A minibinder against the MRH domain of the cation-independent mannose-6-phosphate receptor

The starting design is a helical minibinder of 70 residues that rests mainly by its fourth helix on an MRH domain of the human cation-independent mannose-6-phosphate receptor. Every structure and change in binding described here is computed, not measured.

Target sequence: DDCQVTNPSTGHLFDLSSLSGRAGFTAAYSEKGLVYMSICGENENCPPGVGACFGQTRISVGKANKRLRYVDQVLQLVYKDGSPCPSKSGLSYKSVISFVCRPEARPTNRPMLISLDKQTCTLFFSWHTPLACEQ

Starting binder sequence: GFDPDEIERALRKVFTDEEIRELFGGKRFRDLSEEQLKAISDRLDRKDLSDFEWLDLAAGVQAQMQRLAQ

The two are predicted to dock like this:
Amino acid sequence: DDCQVTNPSTGHLFDLSSLSGRAGFTAAYSEKGLVYMSICGENENCPPGVGACFGQTRISVGKANKRLRYVDQVLQLVYKDGSPCPSKSGLSYKSVISFVCRPEARPTNRPMLISLDKQTCTLFFSWHTPLACEQ
Amino acid sequence: GFDPDEIERALRKVFTDEEIRELFGGKRFRDLSEEQLKAISDRLDRKDLSDFEWLDLAAGVQAQMQRLAQ
């Protein structure tokens, strides 16, 4: 687990380690709502071991890891085992971060929270980056 | 950081005055018991809220419950 994964069909190596770092990024989703997030590591604004958390409350939406995956032509990082989910007993928050190819050299976009599935207590983020491109 | 008064203001925007009287019992959000906070969380699941409105409010109530447990 090293923030890298190979497309088995093409042999291309995806490497998101340049996005890593404790300072991380923010994903604002409302006037006051935001999520702090680091890629492939914990975020300095979140409790120890946490890769993403709500900015106001610091409630975990997933533990950090470096297990980058390439599934169904989608580059993803999944942070699971967050704080207990208030809507469903027995579930914990989880974050799915999908990385989408954007070949322009700049700028590195921020992650965007695009949806919530309350049934699985999962936050879905999208991040457009040239690092998700094969060219 | 976490500010219970900000969460209270947000809850007062989505609950009616009657619901606030019922759920808060004349207290401030910061002073509510764990049982009262659980009641608020359950009521939020039944409100007609957008996913992101629910997310902010539910996380705020959860944070207050965690603070009391410490």

On the binder's fourth helix, Phe52, Leu55 and Ala59 cover a hydrophobic patch formed by target Tyr29, Phe54, Leu113 and Leu116. Binder Trp54 and Ala58, with Asp45 from the third helix, meet the target loop that carries Pro86 and Ser87. Each mutant is made from, and compared with, the parent sequence, meaning the best design so far.

The first mutant changes binder Ser41 to Ala in the third helix, where the serine only grazes target Pro86. It is predicted to bind far better and becomes the parent sequence. The alanine settles against target Pro86 and Ser87, while binder Asp45 gains a hydrogen bond to target Ser87 and a salt bridge with target Lys88. Removing the hydroxyl probably lets the helix fit this loop more closely.

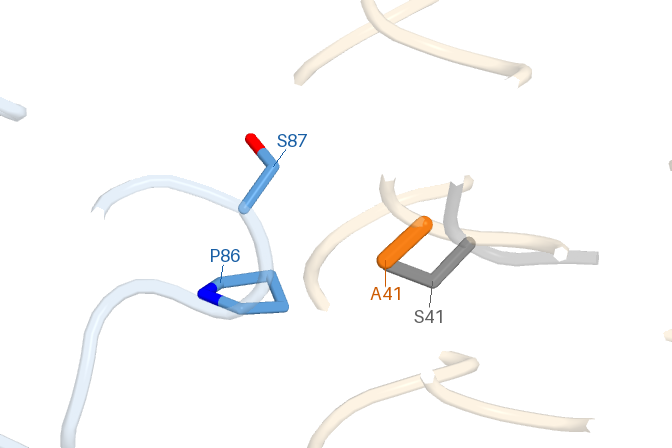
Binder Ser41 to Ala beside target Pro86 and Ser87, with the old side chain gray, the new one orange and target residues blue. Throughout, dashed lines are the polar contacts of just the one model drawn; the description keeps to bonds found in a majority of the models.

The next mutant combines binder Asp45 to Glu with Ala59 to Glu. The aspartate holds target Ser87 and Lys88, and the alanine lies against target Phe54. The pair comes out far behind in the prediction. Glu59 adds a hydrogen bond to target Thr57, but Glu45 merely touches target Ser87, without either polar link. An overlong acid at 45 or a charge beside an aromatic ring could be responsible.

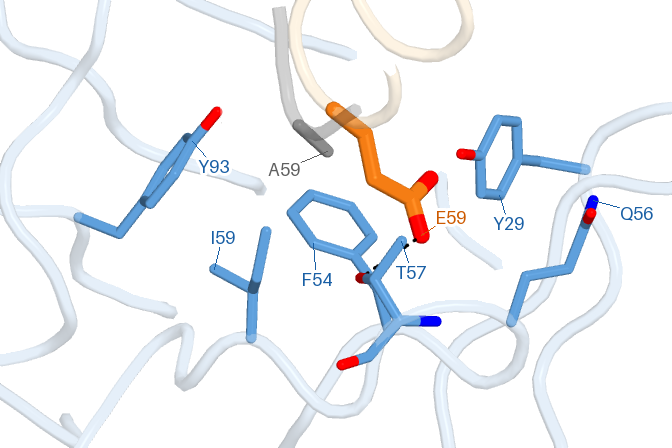
Binder Ala59 to Glu, with target Tyr29, Phe54, Thr57 and their neighbors.

Binder Ala41, nestled against target Pro86 and Ser87, is changed to Leu. This is expected to hurt binding greatly. The leucine keeps only the proline contact, and binder Asp45 loses its hydrogen bond to target Ser87. Taken with the serine result, this suggests a site for something both small and nonpolar.

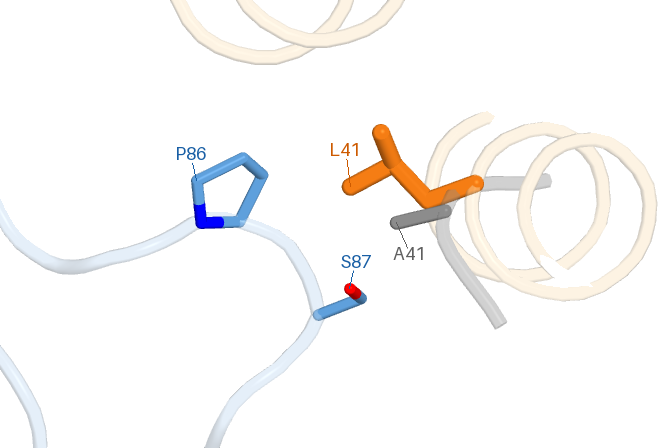
Binder Ala41 to Leu beside target Pro86 and Ser87.

Binder Leu55 to Ile alters a residue that contacts target Tyr29, Phe54, Leu116 and Leu123. The substitution is predicted to destabilize the complex severely. The mutant cannot be placed reliably on the target, so its contacts are unknown. Isoleucine branches nearer the backbone, which may suit both the helix and the patch less well.

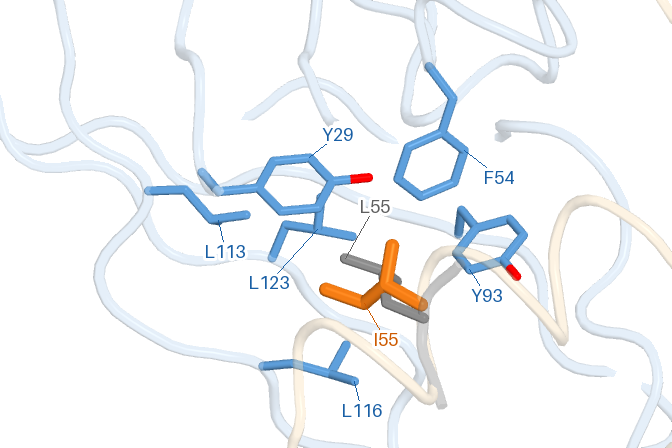
Binder Leu55 to Ile among target Tyr29, Phe54, Leu116 and Leu123.

Binder Ala59 to Glu is now paired with Ala63 to Gln, one turn along the fourth helix. The first alanine touches target Phe54, the second target Thr57 and Ile59. This mutant is predicted to bind worse. Glu59 forms hydrogen bonds to the side chain and backbone of target Thr57, while Gln63 loses touch with target Ile59. The new bonds may not repay the cost of stripping water from larger polar groups, though the two effects cannot be separated.

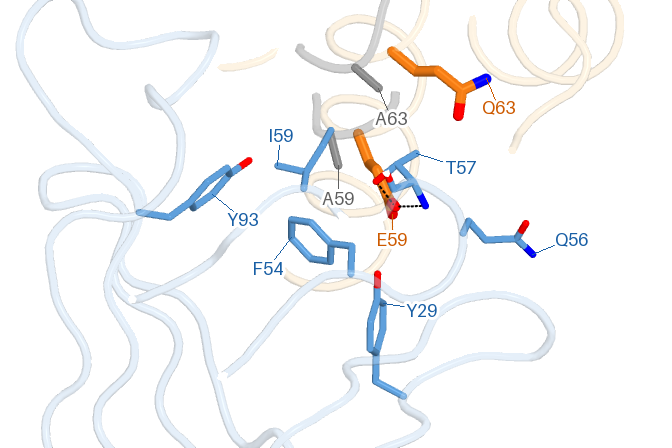
Binder Ala59 to Glu and Ala63 to Gln near target Phe54, Thr57 and Ile59.

Near the start of the fourth helix, binder Asp51, which leans on target Leu116, becomes Glu. The prediction puts the mutant behind the parent sequence. The glutamate keeps that contact and adds a hydrogen bond to the leucine's backbone, but two others disappear, from binder Glu6 to target Gln56 and from binder Gln66 to target Ser83. The local gain may come with a shift that costs more elsewhere.

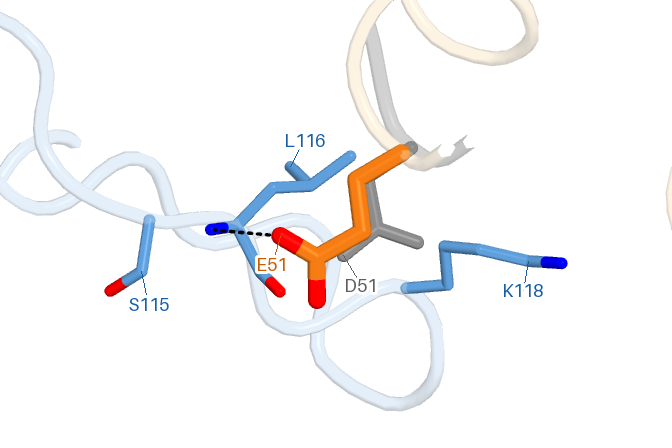
Binder Asp51 to Glu with target Ser115, Leu116 and Lys118.

Binder Ala58 to Trp replaces a residue in only light contact with target Pro86 and Tyr93. Much worse binding is predicted. No dependable model of the complex emerges, so it is only a guess that the double ring is too large for the space.

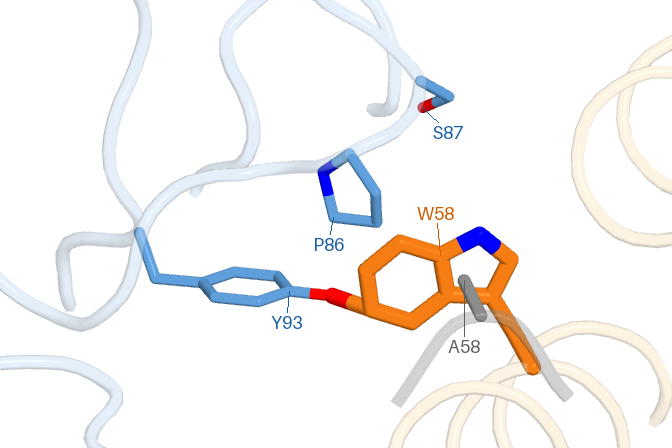
Binder Ala58 to Trp near target Pro86, Ser87 and Tyr93.

Toward the end of the fourth helix, binder Gln66 rests on target Ile59 and forms a hydrogen bond to target Ser83. Changing it to Ala is expected to hurt considerably, and leaves the binder's position uncertain. A methyl group cannot make that hydrogen bond, so this end of the helix plausibly loses an anchor.

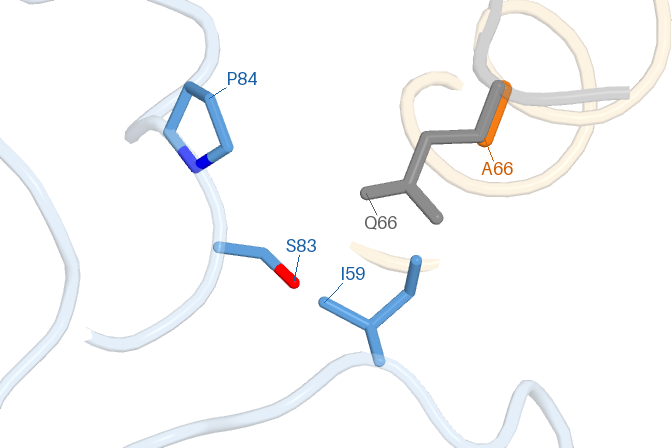
Binder Gln66 to Ala with target Ile59, Ser83 and Pro84.

Binder Phe52 to Glu replaces a ring that lies against target Tyr29 and Leu113. The mutant comes out ahead in the prediction, and Glu52 joins Ala41 in the parent sequence. The glutamate stays on target Tyr29 and touches Ser30 in place of Leu113. No new hydrogen bond or salt bridge explains the gain, although the position may be exposed enough to suit a polar group.

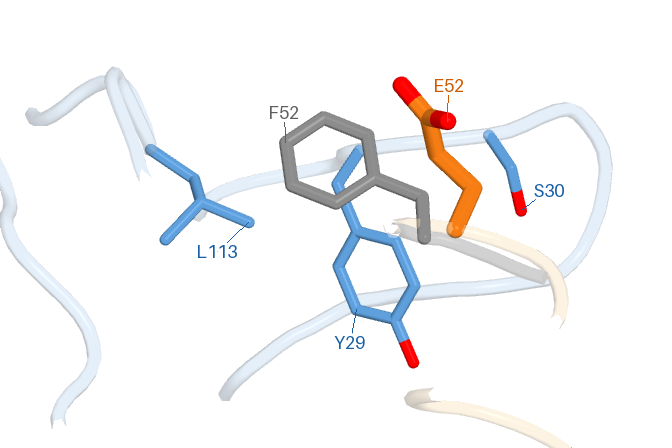
Binder Phe52 to Glu beside target Tyr29, Ser30 and Leu113.

Binder Leu55 to Ile is tried in this new background, where the leucine still reaches target Tyr29, Phe54, Leu116 and Leu123. It is again predicted to bind far worse. This time the contacts can be read: isoleucine keeps the first three but misses target Leu123, and binder Asp51 parts from target Leu116. The patch appears to need leucine's shape as well as its hydrophobicity.

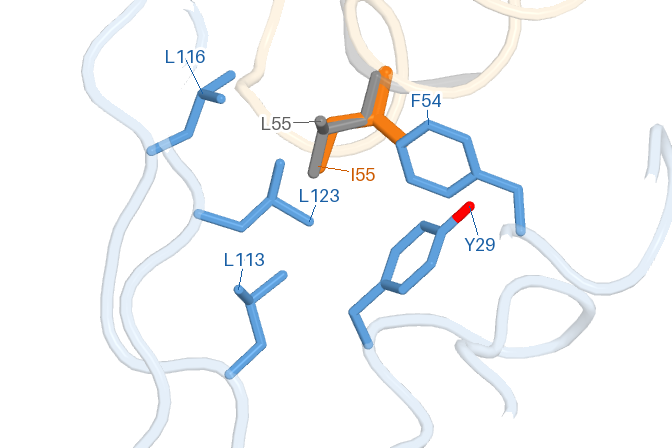
Binder Leu55 to Ile with target Tyr29, Phe54, Leu113, Leu116 and Leu123.

Binder Glu52, in contact with target Tyr29 and Ser30, is changed to Val. The substitution is predicted to destabilize the complex. Valine reaches only the tyrosine, binder Gln66 loses its hydrogen bond to target Ser83, and binder Arg9 comes close to the likewise positive target Lys32. Shorter reach and charge repulsion may both contribute.

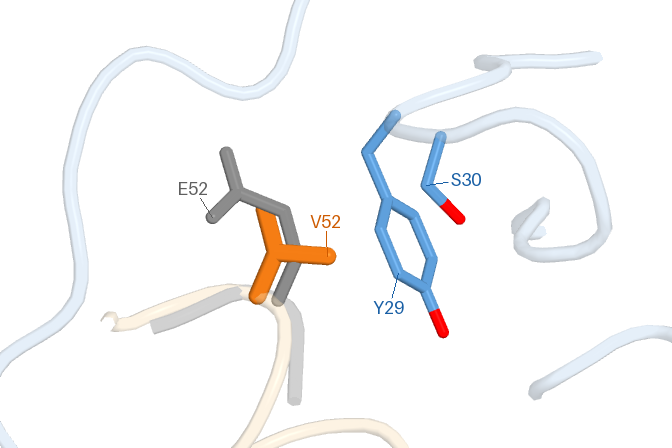
Binder Glu52 to Val beside target Tyr29 and Ser30.

Binder Trp54 to Leu exchanges a side chain that lies along target Leu116 and Lys118. This mutant falls far behind in the prediction, with no trustworthy placement on the target. Leucine probably cannot supply the broad, flat surface of the indole ring.

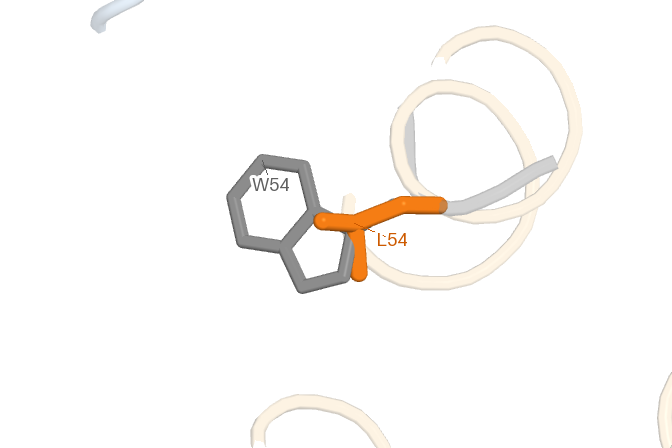
Binder Trp54 to Leu, with the old binder superimposed on the new pose.

Another mutant joins binder Glu52 to Phe with Ala59 to Glu. In the parent sequence, the glutamate touches target Tyr29 and Ser30, and the alanine target Phe54. Together the substitutions are expected to hurt a great deal. Phe52 returns to target Leu113 and Glu59 bonds to target Thr57, but binder Leu55 loses target Leu123. Phenylalanine alone carries a smaller predicted penalty, which suggests that Glu59 adds a cost of its own.

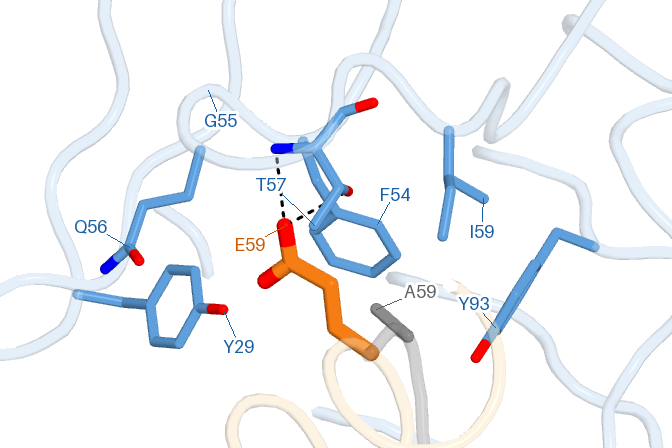
Binder Ala59 to Glu near target Phe54, Gln56 and Thr57.

Binder Asp56, on the fourth helix, touches target Tyr29 and forms a hydrogen bond with it. With Tyr in its place, the design is predicted to bind worse. The new ring contacts and bonds to target Gln56 instead, and binder Asp45 loses its hydrogen bond to target Ser87. The short acid seems better sized for engaging target Tyr29.

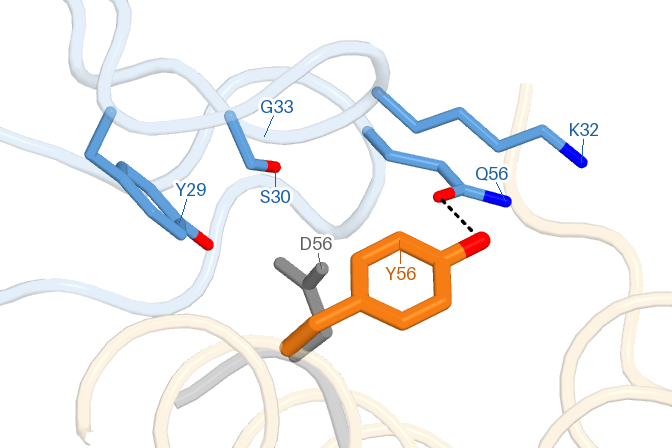
Binder Asp56 to Tyr with target Tyr29, Ser30, Lys32 and Gln56.

Binder Glu52 to Ile is combined with Ala58 to Phe. The glutamate sits against target Tyr29 and Ser30, while the alanine just brushes target Pro86 and Tyr93. The pair is predicted to stabilize the complex greatly, and both enter the parent sequence. Ile52 keeps both of the glutamate's partners, unlike valine, and Phe58 lies against target Pro86 and Ser87. Target Lys118 gains a salt bridge with binder Asp51 and a hydrogen bond to the backbone of binder Leu49. Aromatic rings pair well with proline, and a single ring may fit where tryptophan does not, but neither substitution can be credited alone.

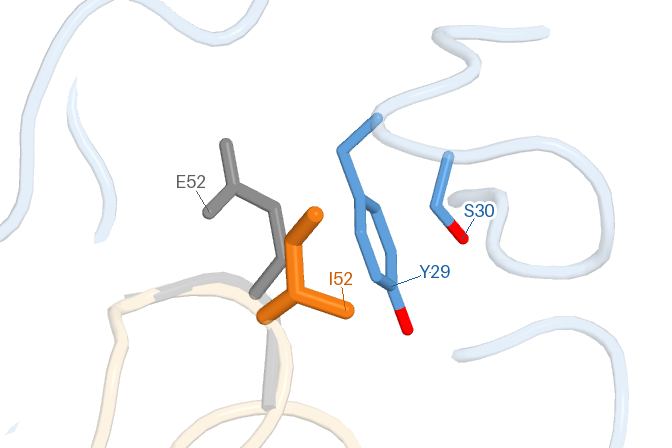
Binder Glu52 to Ile beside target Tyr29 and Ser30.

Binder Ile52 to Phe is then made together with Ala59 to Glu. The isoleucine contacts target Tyr29 and Ser30; the alanine touches target Phe54, and its backbone forms a hydrogen bond with target Tyr93. The prediction places this mutant far behind. Phe52 trades target Ser30 for Leu113, and Glu59 bonds to target Tyr29, Thr57 and the backbone of Gln56. Meanwhile binder Phe2 lets go of target Gln56 and Thr57, and binder Ala41 of target Pro86. Accommodating the glutamate may disturb the wider interface, though its effect is not isolated here.

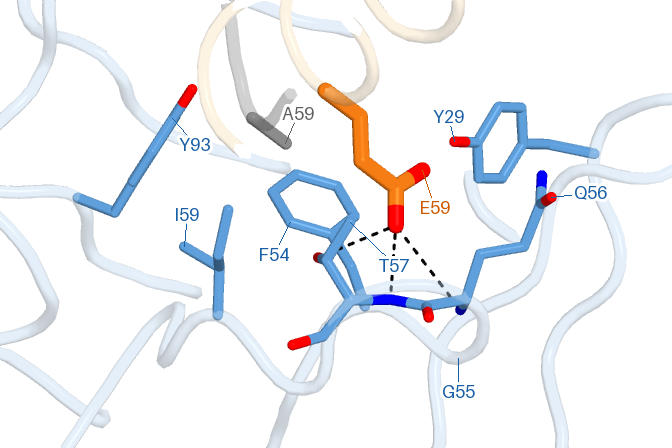
Binder Ala59 to Glu among target Tyr29, Phe54, Gln56, Thr57 and Tyr93.

The best design overall carries Ser41 to Ala, Phe52 to Ile and Ala58 to Phe. It is predicted to bind far better than the starting design, and its interface is modelled with confidence.

Final binder sequence: GFDPDEIERALRKVFTDEEIRELFGGKRFRDLSEEQLKAIADRLDRKDLSDIEWLDLFAGVQAQMQRLAQ

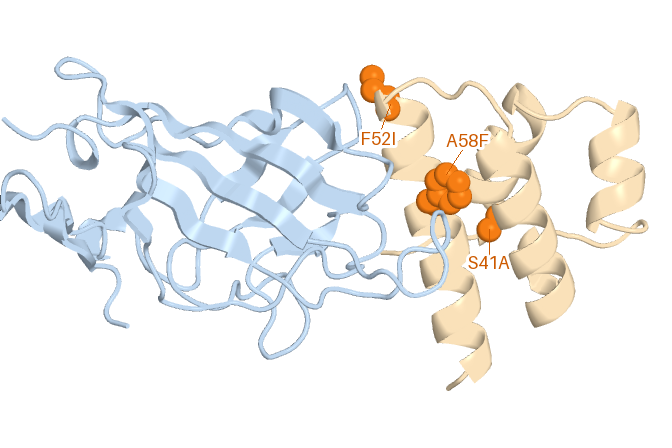
The whole final complex, with the target pale blue, the binder pale orange and the side chains that differ from the start as orange spheres.

The predictions favor a binder that covers the target's hydrophobic patch while holding the loop around target Pro86. On the patch, they favor leucine at binder position 55, reaching target Leu123, and small alanines at 59 and 63. Against the loop, they favor alanine at 41, a short acid at 45 and tryptophan at 54, which in the final model touches target Cys85, Ser87, Tyr93, Lys118 and Cys121. Phenylalanine at 58 is favored together with isoleucine at 52, a position where the preferred residues touch both target Tyr29 and Ser30. Binder Asp51, Asp56 and Gln66 supply polar links to target Lys118, Tyr29 and Ser83, respectively.

The predictions disfavor bulk at binder position 41, isoleucine at 55, tyrosine at 56, tryptophan at 58, a longer acid at 51 and smaller side chains at 54 or 66. Every mutant carrying Glu59 also falls behind despite its added hydrogen bonds, though always in company with another substitution. On this surface, a new hydrogen bond appears to be worth less than a side chain sized to preserve the surrounding fit.